# Substitutions in an antibody against a response regulator

The target is a response regulator from a Rhodocyclaceae bacterium, possibly a single domain of it.

Target sequence: METLPSSAADRRSTGVRSVLLVDNASVLPGLTRLISGEAPRLRLAGATECTVQALGIAAAQCPDVIVADVFRPGRDGLAALAQLLQAGRPVVVLTCSDDATTRALALGAGAHSLVSKLSPACELLAAIDAAGC

Starting antibody Fv (H: heavy, L: light, each numbered sequentially): VH: DVQLQESGPSLVKPSQTLSLTCSVTGDSIINKIWSWIRKFPGNRLEYMGFVLTGENKTYNPSLKSRISITRDTSKNQYYLDLNSVTTEDTATYYCANGALQYWGQGTLVTVSA VL: DIVLTQSPATLSVTPGNSVSLSCRASQSVGRSLHWYQQKSHESPRLLIKYASTLESGIPSRFSGSGSGTDFTLSINSVETEDFGMYFCQQRRRNPPTFGGGTKLEIK

All structures and binding outcomes here are computed predictions, not measurements.

## The heavy-chain loops

Round 1. How would H:Lys32Gly, in CDR-H1, change the interaction?

Result: It is predicted to weaken it greatly. H:Lys32 packs against target Gln86, and the variant has no reliable bound structure. Glycine removes the side chain and loosens the backbone, either of which could matter.

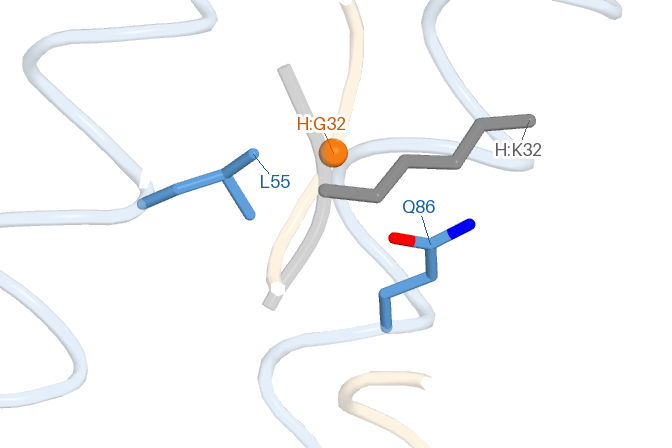
H:Lys32Gly near target Leu55 and Gln86, with the old side chain gray, the new one orange and target residues blue. These views use one predicted model apiece and draw its polar contacts as dashes; the text counts only contacts that most of the models share.

Round 2. Does H:Gly98Asn, in CDR-H3, favor or disfavor binding?

Result: It strongly disfavors predicted binding. H:Gly98 only grazes target Gln86, yet with asparagine the antibody cannot be placed with confidence. There may be no room for a side chain beside H:Ala99, whose backbone hydrogen-bonds to that of target Gln86.

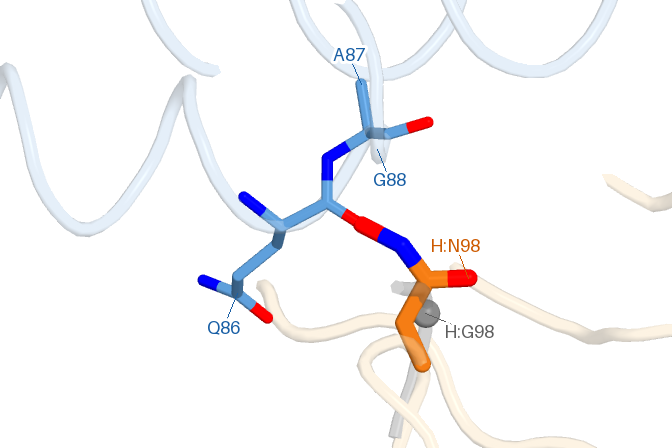
H:Gly98Asn near target Gln86, Ala87 and Gly88.

Round 3. Is H:Asn31Arg, in CDR-H1, worth making?

Result: Probably not, as binding is predicted to fall sharply. H:Asn31 rests against target Val52 and hydrogen-bonds through its backbone to target Gln83. Arginine yields no dependable complex, perhaps because a long, charged side chain fits poorly against these helices.

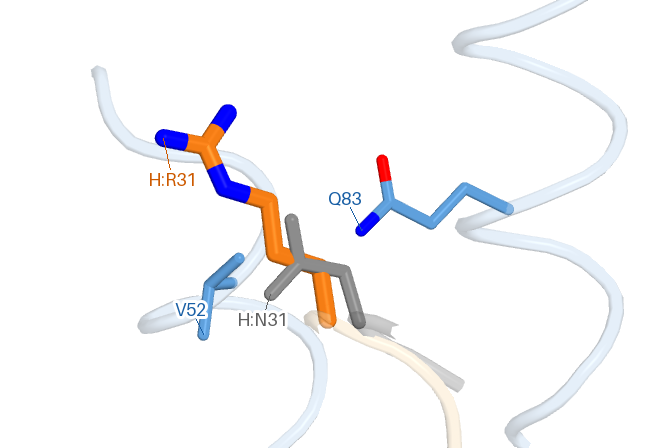
H:Asn31Arg near target Val52 and Gln83.

Round 4. Is H:Lys32Pro a risk to binding?

Result: Yes, predicted binding is far worse. Proline replaces the lysine that packs on target Gln86, and the binding position becomes uncertain. Flexible glycine and rigid proline both fare badly, suggesting that the lysine side chain itself matters.

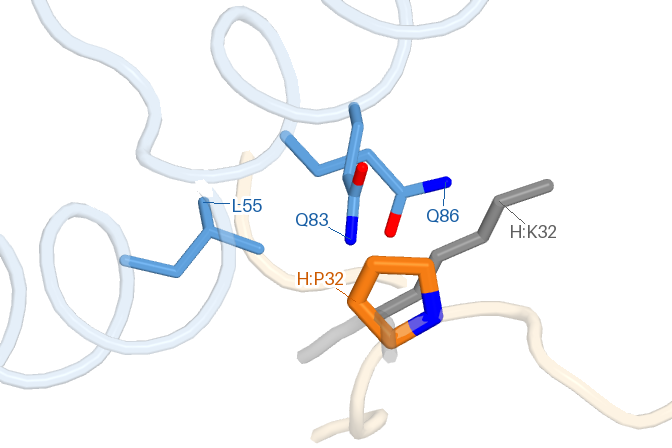
H:Lys32Pro, laid onto the earlier design's pose, near target Leu55, Gln83 and Gln86.

Round 5. What would H:Asn56Tyr, in CDR-H2, do to the interaction?

Result: It is expected to weaken it severely, so the starting antibody remains the working design. H:Asn56 just brushes target Gly56, and tyrosine leaves no trustworthy bound arrangement. Its bulky ring may crowd the helix.

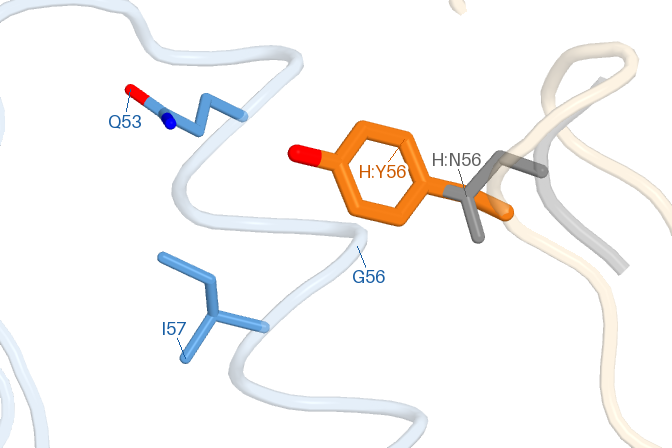
H:Asn56Tyr near target Gln53, Gly56 and Ile57.

## The light-chain loops and the helix contacts

Round 6. Does L:Ser28Arg, in CDR-L1, help or hinder binding?

Result: It helps predicted binding and enters the working design. Serine packs against target Arg12, whereas arginine makes only glancing contact with target Thr14 and Cys133. These contacts do not explain the gain.

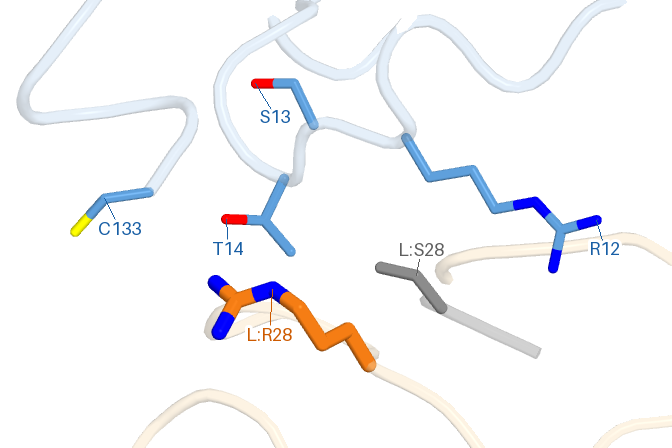
L:Ser28Arg near target Arg12, Ser13, Thr14 and Cys133.

Round 7. Would L:Tyr50Asp, in CDR-L2, be worthwhile?

Result: Probably not, since predicted binding falls. L:Tyr50 lies against the target's Gly88, Arg89 and Pro90 and hydrogen-bonds to the Arg89 backbone. Aspartate holds no steady contact, despite that nearby positive charge. The antibody shifts, H:Ala99 stops packing on target Gln86, and L:Arg92 approaches the like-charged target Arg89.

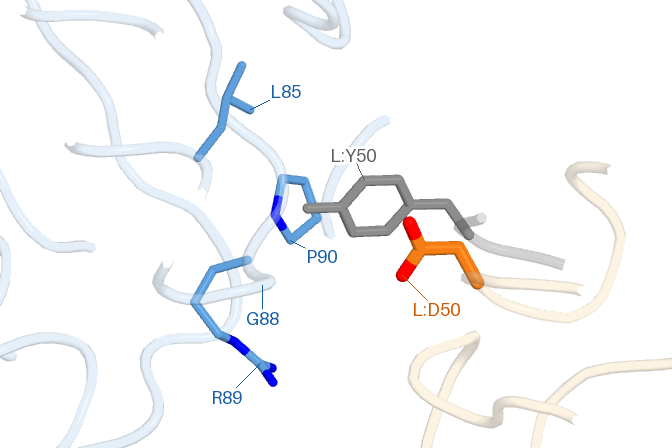
L:Tyr50Asp near target Leu85, Gly88, Arg89 and Pro90.

Round 8. Is H:Leu52Ile, in CDR-H2, cause for concern?

Result: Yes, binding is predicted to worsen greatly. H:Leu52 packs on target Val52 and Leu55, while isoleucine gives no convincing complex. Both are hydrophobic and equal in size, but isoleucine branches nearer the backbone, so shape probably matters here.

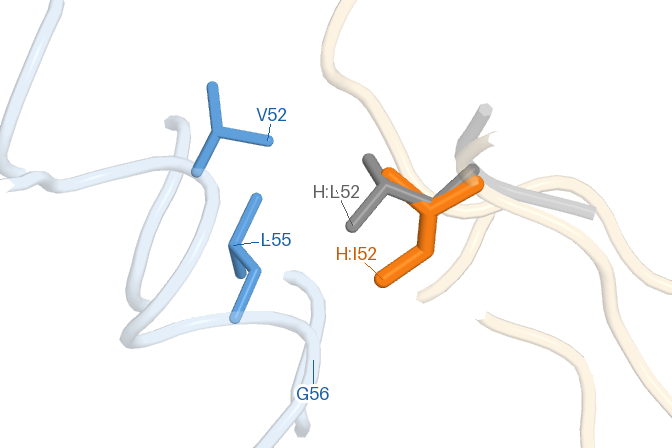
H:Leu52Ile near target Val52, Leu55 and Gly56.

Round 9. How would L:Gly30Arg, in CDR-L1, affect the interaction?

Result: It is predicted to strengthen it and is carried forward. Glycine scarcely reaches target Cys133. Arginine forms a salt bridge with target Asp64, hydrogen-bonds to the backbone of target Thr14, Gly15 and Val16, and packs on target Arg17. Elsewhere, L:Tyr50 gains a hydrogen bond to the target Gly88 backbone, while the L:Arg92 backbone loses one to target Arg89. The new contacts apparently outweigh that loss and any repulsion from target Arg17.

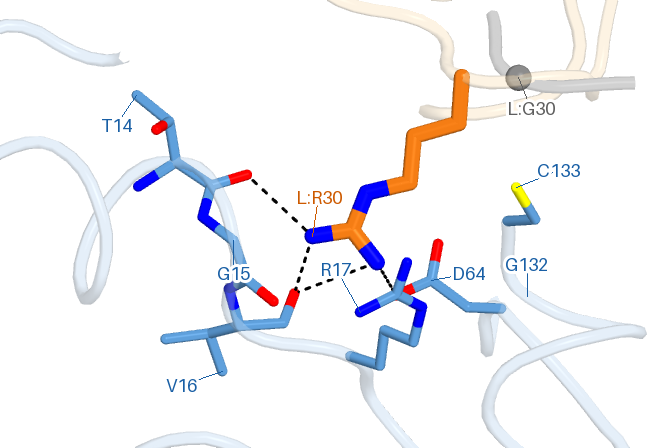
L:Gly30Arg near target Thr14, Gly15, Val16, Arg17, Asp64, Gly132 and Cys133.

Round 10. Does H:Ile33Leu, in CDR-H1, favor or disfavor binding?

Result: It favors predicted binding and joins the working design. Isoleucine packs on target Leu55, whereas leucine meets target Ala59 and Ala87. Branching farther from the backbone may let it settle better against these small nonpolar residues.

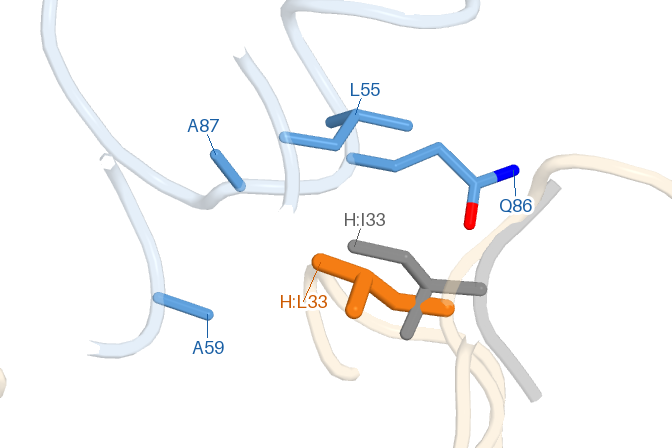
H:Ile33Leu near target Leu55, Ala59, Gln86 and Ala87.

Round 11. Is L:Tyr50Lys worth making?

Result: Probably not, as a large loss of binding is expected. Tyrosine's packing and hydrogen bonds along the target's Gly88 to Pro90 loop dwindle to a faint touch on Gly88. H:Ala99 loses its packing and backbone hydrogen bond with target Gln86, although H:Leu33 now packs there. Since neither charge substitutes for tyrosine, this loop seems to need the ring and its hydroxyl.

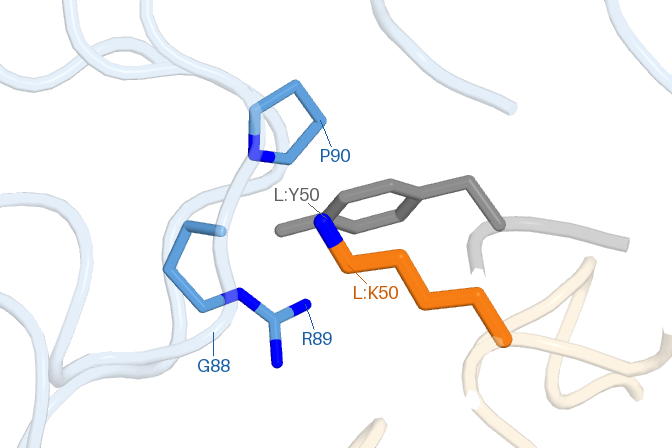
L:Tyr50Lys near target Gly88, Arg89 and Pro90.

## The interface margins in CDR-H2 and CDR-L3

Round 12. Does H:Gly54Asp, in CDR-H2, put binding at risk?

Result: No, predicted binding is about the same, and the working design keeps glycine. Neither residue contacts the target consistently, so the added charge probably faces solvent.

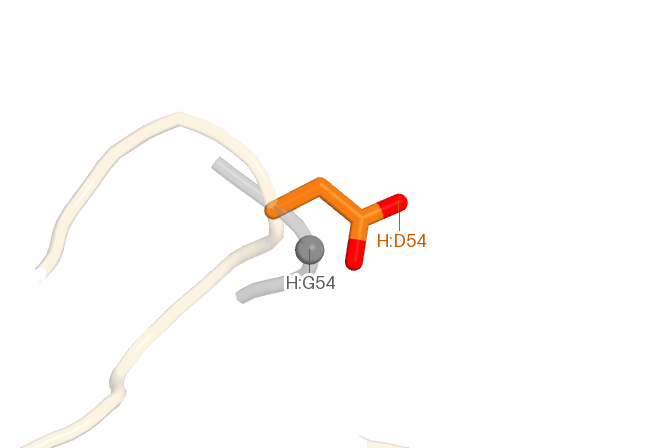
H:Gly54Asp, with no target residue close enough to draw.

Round 13. How would H:Thr53Asn, in CDR-H2, change the interaction?

Result: It likely leaves predicted binding unchanged and is not kept. Threonine has no lasting target contact. Asparagine skims target Val52, while H:Leu52 stops packing on that residue, an exchange that appears to matter little.

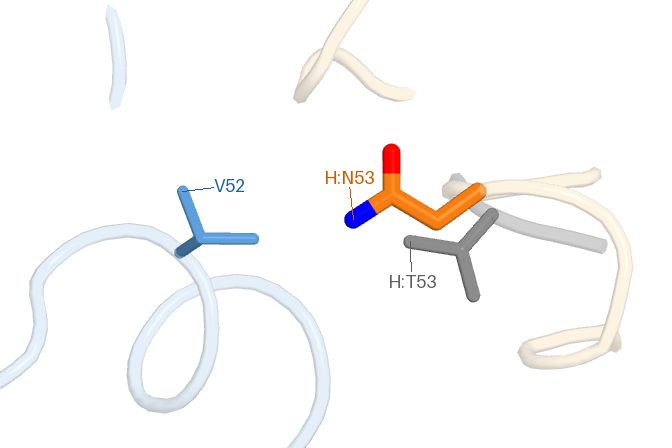
H:Thr53Asn near target Val52.

Round 14. Does L:Pro96Leu, in CDR-L3, help or hinder binding?

Result: It helps predicted binding and is kept. Neither residue steadily touches the target, so the effect is probably indirect, perhaps through the loop's shape. L:Arg91 gains a hydrogen bond to the target Ala87 backbone, though it also nears the like-charged target Arg89. Meanwhile, L:Arg30 loses a hydrogen bond to the target Gly132 backbone, and L:Asn94 stops packing on target Cys62.

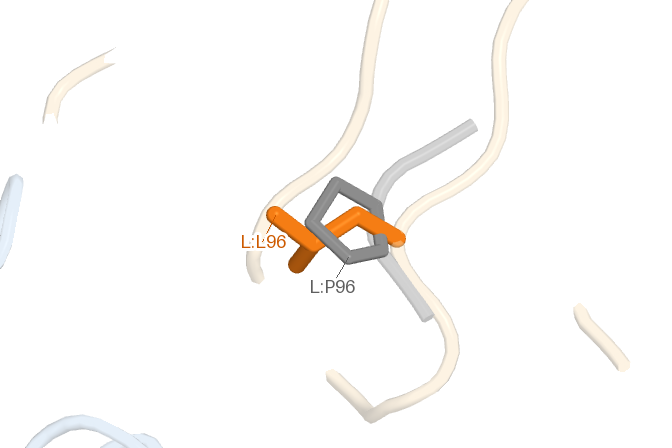
L:Pro96Leu, with no target residue near enough to show.

## What the target wants from a binder

The best design carries H:Ile33Leu + L:Ser28Arg + L:Gly30Arg + L:Pro96Leu. It is predicted to bind far better than the starting antibody, with a confidently modelled interface.

Final sequence: VH: DVQLQESGPSLVKPSQTLSLTCSVTGDSIINKLWSWIRKFPGNRLEYMGFVLTGENKTYNPSLKSRISITRDTSKNQYYLDLNSVTTEDTATYYCANGALQYWGQGTLVTVSA VL: DIVLTQSPATLSVTPGNSVSLSCRASQRVRRSLHWYQQKSHESPRLLIKYASTLESGIPSRFSGSGSGTDFTLSINSVETEDFGMYFCQQRRRNPLTFGGGTKLEIK

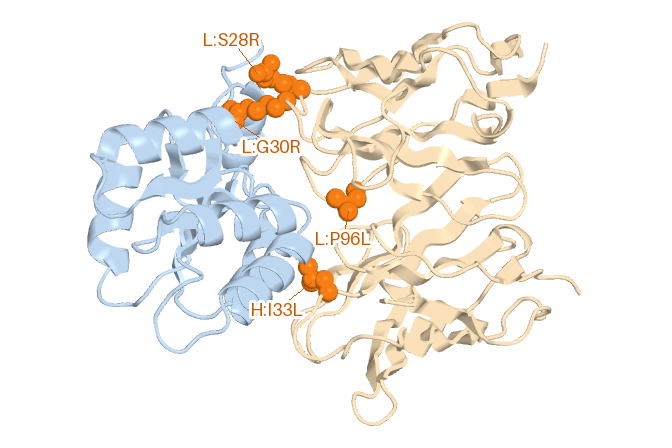
The whole final complex, with the target pale blue, the binder pale orange and side chains that differ from the start as orange spheres.

Against the target's helices, the predictions favor closely fitted nonpolar side chains: H:Leu52 on Val52 and Leu55, and H:Leu33 on Ala59, which the untested H:Phe50 also contacts. They favor keeping H:Asn31 beside target Val52 and Gln83, and H:Lys32, H:Gly98 and H:Ala99 around target Gln86.

On the light-chain side, they favor L:Tyr50 across the target's Gly88 to Pro90 loop, and L:Arg30 joining L:Arg92 in salt bridges to target Asp64. The untested L:Arg31, L:Ser32, L:Arg91 and L:Asn94 add hydrogen bonds to the target's backbone. L:Arg28 and L:Leu96 are also preferred, for less clear reasons.

The predictions argue against extra bulk at H:31, H:56 and H:98, glycine or proline at H:32, isoleucine at H:52, and charged replacements for L:Tyr50. The substitutions tried at H:53 and H:54 are tolerated but offer no predicted gain.